The target is a DUF6883 domain-containing protein from Cytophagia.

Target sequence: MSLLPFGEKAIVSLEKLTEYVLSETHEEGKNKARVFRNLLEITKEDACKLKEMIQTAVLVNEAKEGKIDRFGKRYSVDFEVKSPTNEVVTIRTGWIVRNDSPYPNFVTCFVLKN

Starting minibinder: NFLKEIKKLFKEVLKYLSKKSRKELKKEYKKFLKNYKKAKSKEAKLAEYGKMKSVLKFYIEFFGDDPEIAKKLFQ

Backbone model:
Amino acid sequence: MSLLPFGEKAIVSLEKLTEYVLSETHEEGKNKARVFRNLLEITKEDACKLKEMIQTAVLVNEAKEGKIDRFGKRYSVDFEVKSPTNEVVTIRTGWIVRNDSPYPNFVTCFVLKN
Amino acid sequence: NFLKEIKKLFKEVLKYLSKKSRKELKKEYKKFLKNYKKAKSKEAKLAEYGKMKSVLKFYIEFFGDDPEIAKKLFQ
Repeated sequence: MSLLPFGEKAIVSLEKLTEYVLSETHEEGKNKARVFRNLLEITKEDACKLKEMIQTAVLVNEAKEGKIDRFGKRYSVDFEVKSPTNEVVTIRTGWIVRNDSPYPNFVTCFVLKN
Repeated sequence: NFLKEIKKLFKEVLKYLSKKSRKELKKEYKKFLKNYKKAKSKEAKLAEYGKMKSVLKFYIEFFGDDPEIAKKLFQ
């Protein structure tokens, strides 16, 4: 099992969570933000909570290697949470380790499974 | 409609993936079809659409062999 490289120093922008992942008005992200609210009751006001969940998750869940491109190497990390109705829900997170830094930077996340 | 859009995107994304990634994405697409059919309200159908669109975008961006195509396919 391989973990996200330097996952304990993973960079998760709170602004990325509030303005993209959990933004129900963002043109690209709004549909996945609605899924966070509908299935997990996680909204923009919960961005700090989601950040902490993600930071914890990368320390203990396998990272799947993606493609290398001119910007760096990409990874995905999936983790499970329980919904308010006690159902197991999988969240997928995407990461990039850029060519000029060893530390993974958070790209996106969304609900993958119900 | 949502289903037509997802089917079109799925077929396009498959073209840029390795054999392993195509197999994984096909499994996700089958789950989407099942869940979309089960969804009773427009809101539930929109949620399934949003989840599957995110999966498709993730696969092309993270596992695809042409990173520029994601911008073309997902506005």

All structures and binding outcomes here are computed predictions, and none has been checked by experiment.

The S54D mutant ranks far higher than the starting design. The starting design cannot be placed on the target with confidence, whereas the mutant settles into a defined position. D54, on the binder's third helix, forms a salt bridge with target K32 and rests against target F110. Serine is short and neutral, so the likely explanation is that the new carboxylate gives the helix a charged anchor beside that lysine. This mutant becomes the parent sequence.

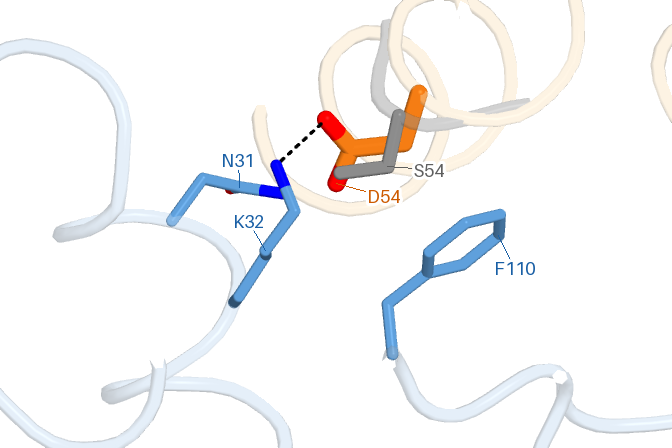
S54D beside target N31, K32 and F110, with the old side chain in gray, the new one in orange and target residues in blue. Dashes in these pictures mark polar contacts in a single prediction; the discussion ignores those that don't recur across predictions.

With G50I, predicted affinity is lower than the parent's. G50, a turn earlier on the same helix, only grazes target N31, and isoleucine makes fuller contact with it. Binder F63 also reaches target S76, but binder K51 loses its hold on target V35. In this sequence, the added bulk may be disturbing the fit of its neighbor in return for a contact with a polar residue. The mutation is dropped.

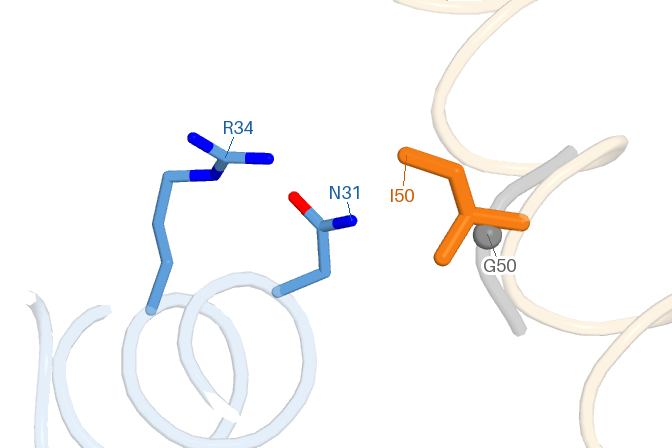
G50I with target N31 and R34.

F62L is expected to be a much weaker binder, and its placement on the target becomes uncertain. In the parent, F62 sits near the end of helix 3, where its backbone hydrogen-bonds to the backbone of target K67 and its ring lies against target R74, G94, W95, V107 and T108. Leucine is still hydrophobic, but it is smaller and has no flat face. Glycine leaves a strand's surface exposed, so the patch around target G94 probably needs a broad ring to cover it. F62 stays.

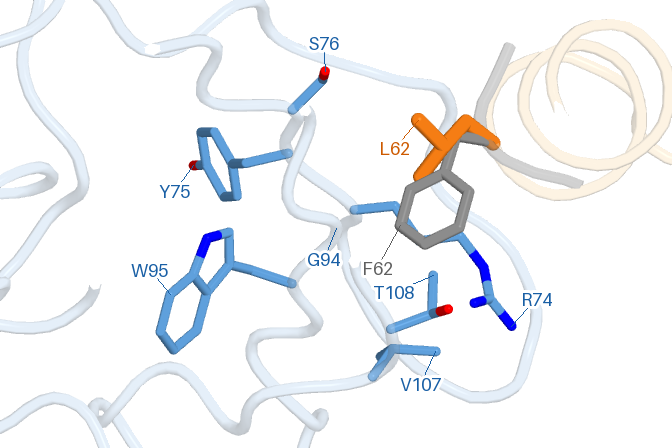
F62L laid onto the parent's pose, with target R74, Y75, S76, G94, W95, V107 and T108.

The double mutant Y59M/F63L ranks far lower than the parent. It too has no reliable binding position. Binder Y59 only brushes target R92, while F63 lies against target K64 and G66 at the end of helix 3. Losing the F63 ring looks like the more probable cause, given its fuller contact, but the mutations come together and cannot be separated. Neither is kept.

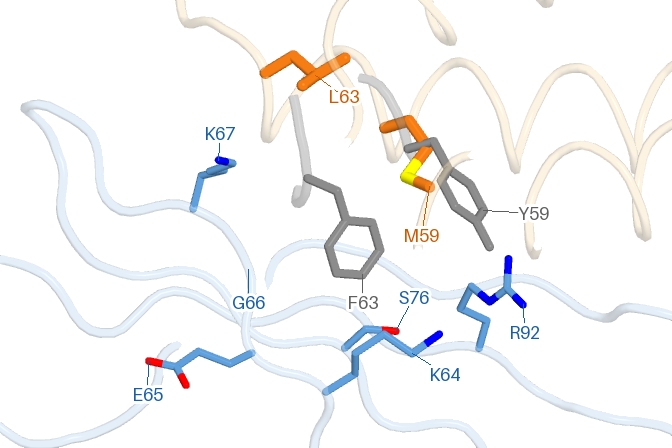
Y59M and F63L laid onto the parent's pose, with target K64, E65, G66, K67, S76 and R92.

Combining A47I with K51Q gives a higher predicted affinity. Both sit in the earlier part of helix 3. A47 has no consistent contact with the target, whereas I47 reaches target N38. Q51 keeps the contact that lysine makes with target V35, adds target L112 and hydrogen-bonds to the backbone of target V111. A neutral amide suits a spot where nonpolar side chains surround an available backbone group, although this mutant alone cannot say which mutation matters more. Both are carried into the new parent sequence.

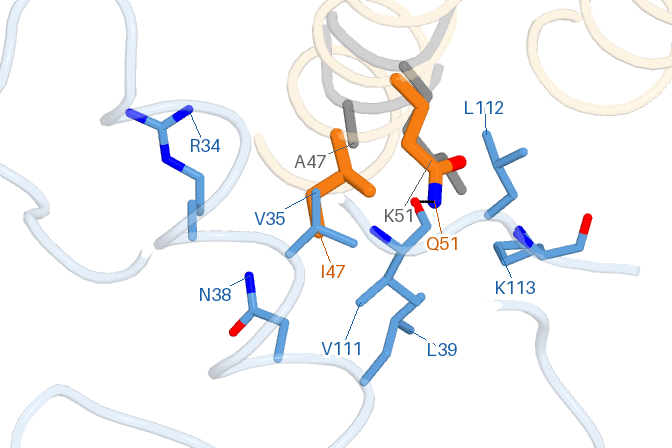
A47I and K51Q among target R34, V35, N38, L39, V111, L112 and K113.

F58V together with F62S ranks far lower, and the model no longer finds a convincing way to dock the binder. In the parent, binder F58 spreads across target S76, R92, T93, G94, T108 and F110, with F62 covering the adjoining patch one turn along. Valine and serine are both too small to replace those rings. Since F62L is already very damaging by itself, the serine could account for the whole loss, and the cost of F58V remains unknown. The parent is retained.

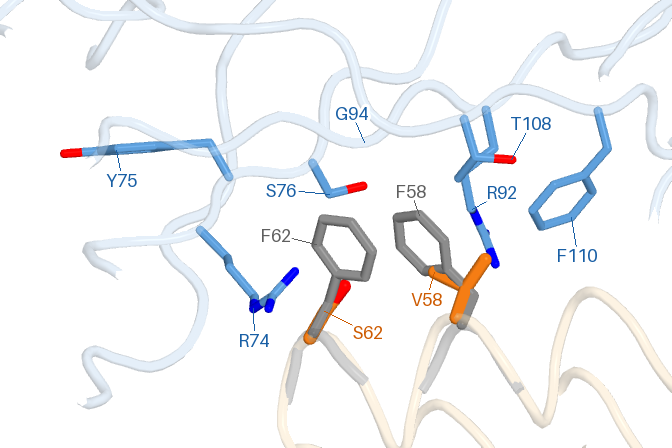
F58V and F62S laid onto the parent's pose, with target R74, Y75, S76, R92, G94, T108 and F110.

N35Q leaves predicted affinity essentially unchanged. On helix 2, binder N35 only skims target K113, and the longer glutamine reaches the backbone of target N114 to make a hydrogen bond. Elsewhere, binder F63 picks up target E65, while the salt bridge from binder E24 to target K64 disappears. These changes may cancel, or a hydrogen bond to the target's terminal residue may simply be worth little. The mutation is not adopted.

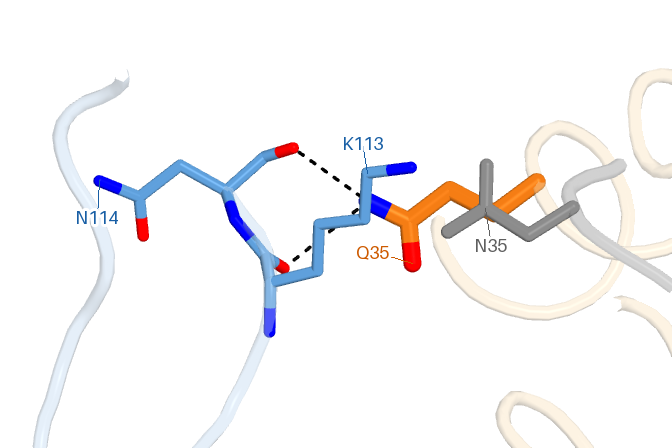
N35Q near target K113 and N114.

The K20E mutant ranks about level with the parent. Neither lysine nor glutamate at this helix 2 position has a lasting contact with the target, which probably explains why the charge can be reversed so freely. Binder K31 loses its contact with target N114 without any evident cost. K20 stays.

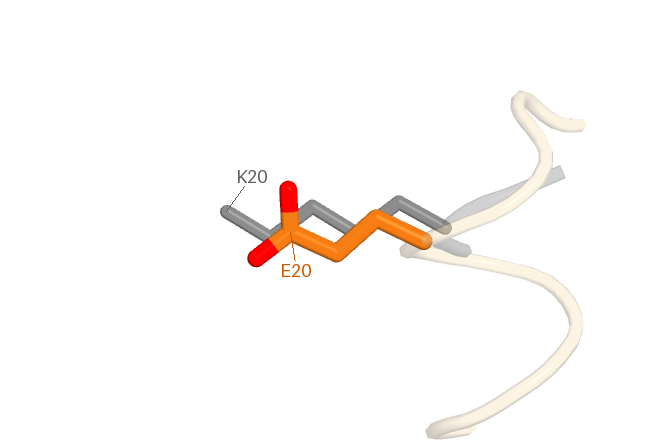
K20E, with no target residue close enough to be drawn.

E68V is expected to bind about as well as the parent. E68, on helix 4, forms a salt bridge with R70 in a target loop, and valine gives this up without making anything in its place. The bridge therefore seems dispensable, as is common for exposed charge pairs that compete with water. The parent sequence is unchanged.

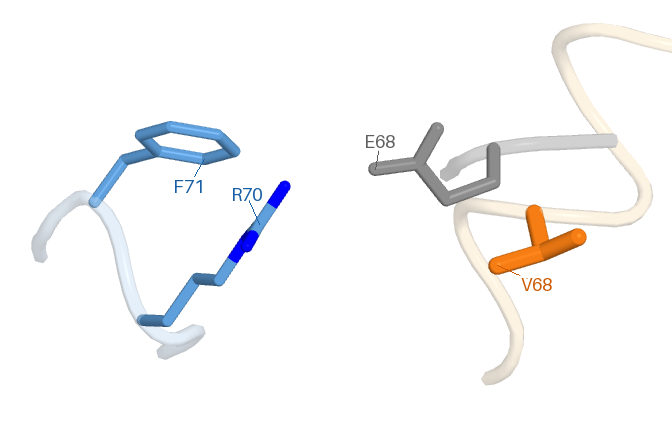
E68V near target R70 and F71.

Predicted affinity is lower for E28K. Binder E28, on helix 2, forms a salt bridge with target R92, and lysine replaces it with a positive charge close to that arginine. A new contact between binder F62 and target Y75 does not make up the difference. The mutation both removes an attraction and introduces a likely repulsion, right next to where binder F58 sits, and either could contribute. E28 is retained.

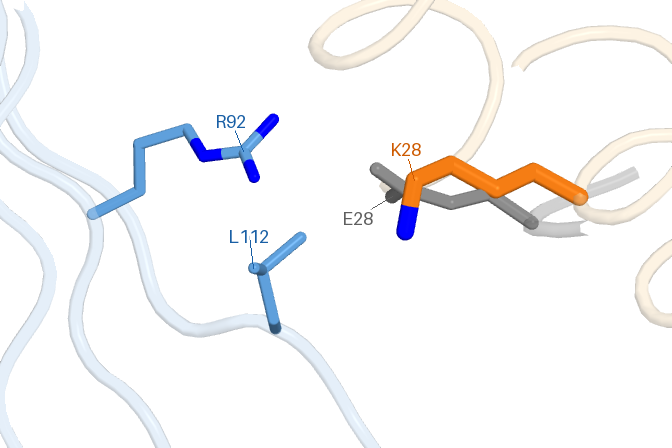
E28K with target R92 and L112.

For Y59G plus D65N, the ranking hardly moves. Binder Y59 and D65, the latter in the loop after helix 3, make only glancing contact with target R92 and K67 respectively, and neither replacement touches the target consistently. Binder E24 also loses its salt bridge to target K64, and binder K31 its contact with target N114. That the whole Y59 side chain can go adds to the suspicion that F63L drives the earlier Y59M/F63L loss, though the parent sequences differ. Neither mutation is carried forward.

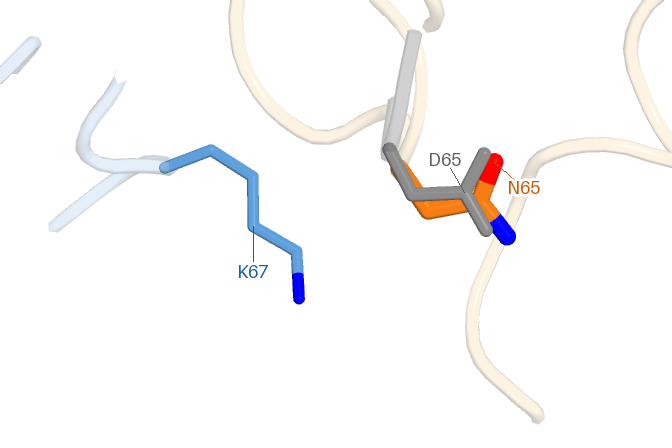
D65N beside target K67.

F58L makes no clear difference to predicted affinity. Leucine still meets target R92 and F110 but lets go of target S76, T93, G94 and T108, while binder F62 gains target Y75. A medium-sized hydrophobic side chain is apparently enough here, unlike at position 62, where the same substitution is very costly. A long list of contacts does not mean that each one is needed. The parent keeps F58.

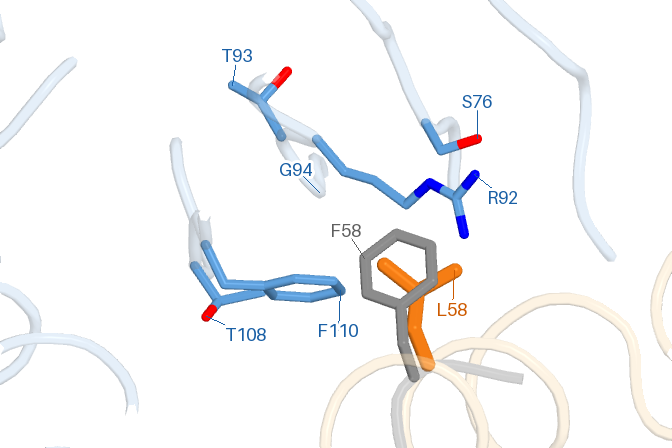
F58L against target S76, R92, T93, G94, T108 and F110.

The E61T mutant ranks much the same as the parent. This helix 3 residue hydrogen-bonds to target R74 through its own backbone, and threonine preserves that bond. Because the interaction does not use the side chain, it makes sense that neither the charge nor the length of glutamate is missed. E61 stays.

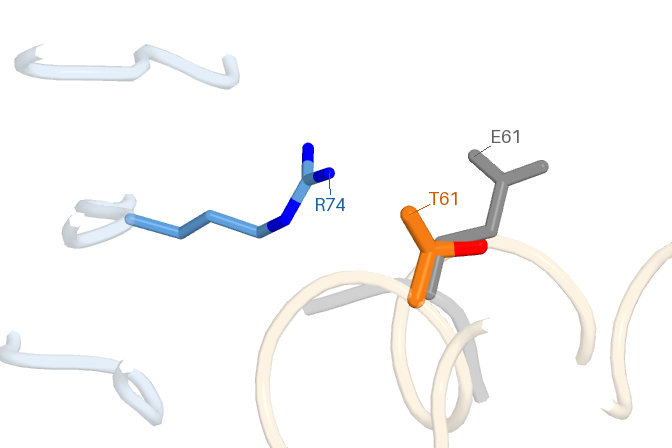
E61T next to target R74.

Pairing E43Q with the reversion I47A yields a similar predicted affinity. Near the start of helix 3, binder E43 is only marginally in touch with target N38, and I47 rests against the same residue. Both contacts vanish, while binder D54 gains a hydrogen bond to target N31. This suggests that K51Q supplies most of the earlier A47I/K51Q gain, although the accompanying changes could mask a contribution from I47. The parent retains E43 and I47.

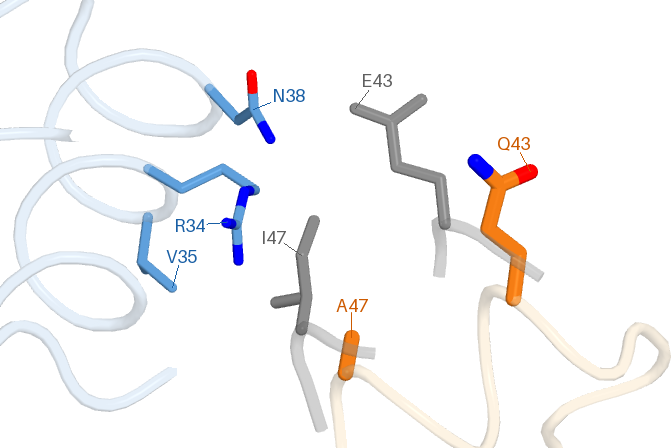
E43Q and I47A near target R34, V35 and N38.

With F58W and E68F, the design is expected to be a far weaker binder. W58 touches the same target residues as phenylalanine, and F68 trades the salt bridge with target R70 for a packing contact. Meanwhile, binder F62 loses target W95. The larger indole may crowd the site and unseat the neighboring ring, but the contacts change too little to explain such a large drop with any certainty. Both mutations are discarded.

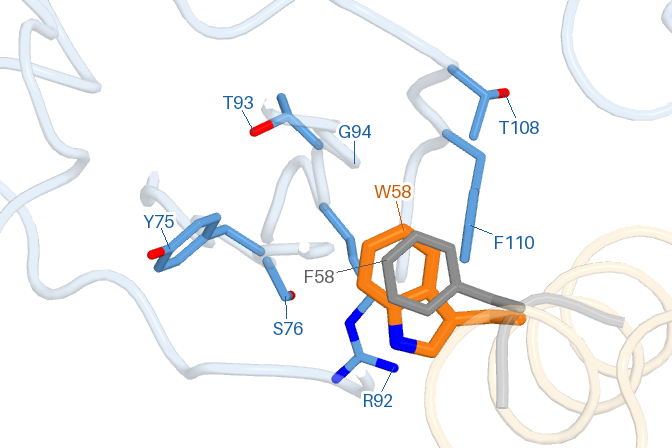
F58W against target Y75, S76, R92, T93, G94, T108 and F110.

F62Y combined with E68M ranks on a par with the parent. Y62 keeps the backbone hydrogen bond to target K67 and stays against target R74 and G94, exchanging target W95 and V107 for Y75. M68 has no stable contact in place of the salt bridge to target R70. Tyrosine is tolerated where leucine is not, which supports the idea that position 62 needs an aromatic ring, with some freedom in how it sits. The parent is kept.

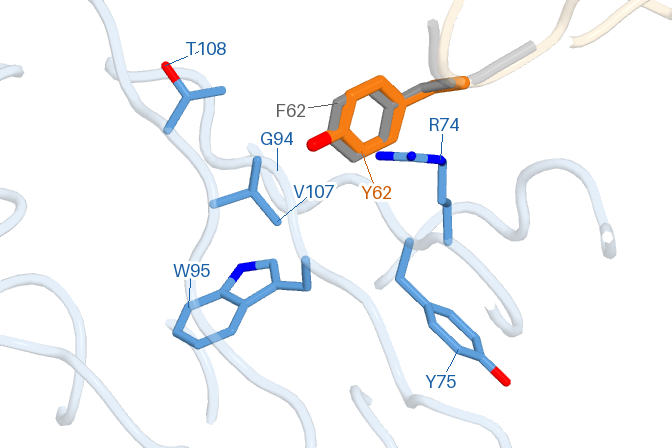
F62Y with target R74, Y75, G94, W95, V107 and T108.

On its own, E68F has little effect on predicted affinity. The ring makes only slight contact with target R70, the salt bridge is gone, and binder K31 loses target N114. Since this mutation is harmless alone, the large loss in F58W/E68F most likely comes from the tryptophan, unless the two are damaging only in combination. E68 stays.

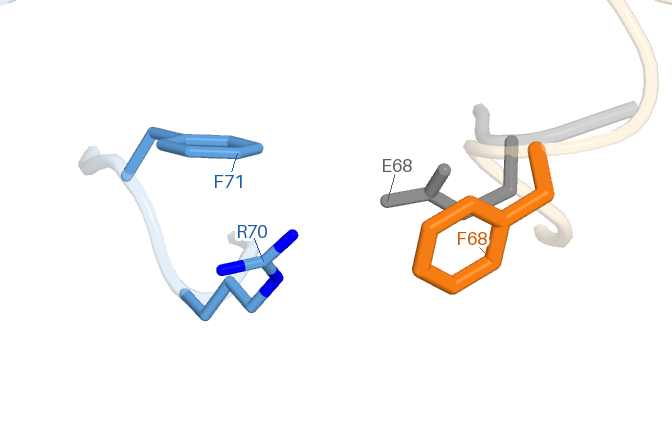
E68F beside target R70 and F71.

G50I, made in the parent that now carries I47 and Q51, ranks higher. Where glycine only grazes target N31, isoleucine lies against both N31 and the nonpolar V35. Binder I47 also gains target V35, and binder E43 forms a salt bridge with target R34. Binder D54 loses its close packing with target K32 but keeps the salt bridge. The same mutation ranks lower alongside A47 and K51, so its value depends on those neighbors. Plausibly, I47, I50 and Q51 can close around target V35 together, whereas K51 is pushed off it. The mutation is kept.

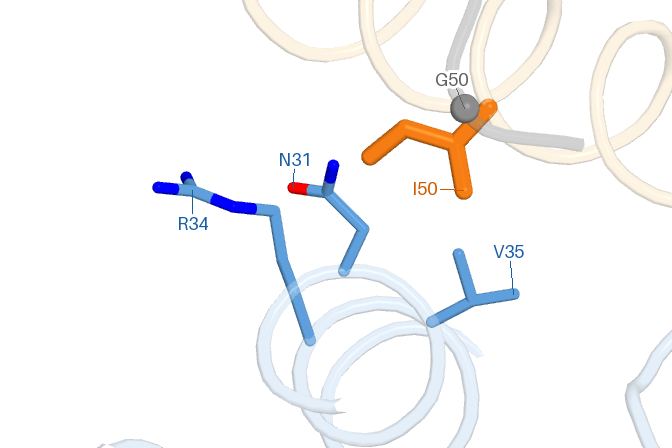
G50I with target N31, R34 and V35.

The best design overall carries A47I, G50I, K51Q and S54D. It ranks far higher than the starting design and has a confidently predicted interface.

Final sequence: NFLKEIKKLFKEVLKYLSKKSRKELKKEYKKFLKNYKKAKSKEAKLIEYIQMKDVLKFYIEFFGDDPEIAKKLFQ

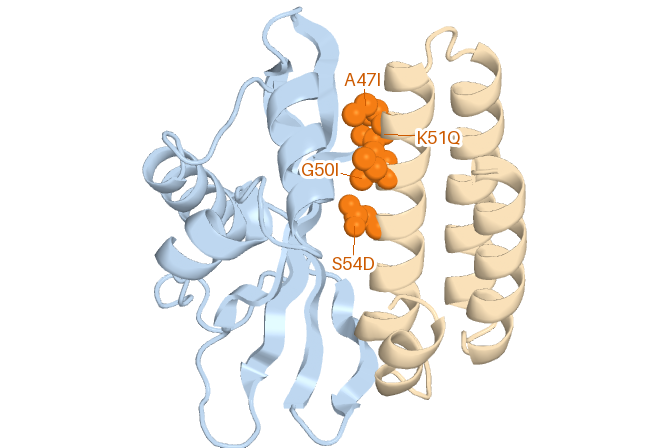
The final complex, with the target in pale blue, the binder in pale orange and the side chains that differ from the start as orange spheres.

For this target, the predictions favor a binder whose third helix carries most of the interface. Position 54 should be acidic, with aspartate pairing with target K32. Position 62 needs an aromatic ring, phenylalanine or tyrosine, over target R74 and G94. Position 58 suits phenylalanine or leucine against target R92 and F110, and F63 is best left against target K64 and G66, though it is never tested alone. Earlier in the helix, the favored set is glutamine at 51, bonding to the backbone of target V111, with isoleucines at 47 and 50 around target V35. On helix 2, glutamate at 28 complements target R92.

The predictions argue against a small or aliphatic side chain at binder position 62, probably tryptophan at 58, a positive charge at 28, and isoleucine at 50 while A47 and K51 remain. Binder positions 20, 35, 59, 61, 65 and 68 look more forgiving, as each accepts a substitution with no clear change in predicted affinity.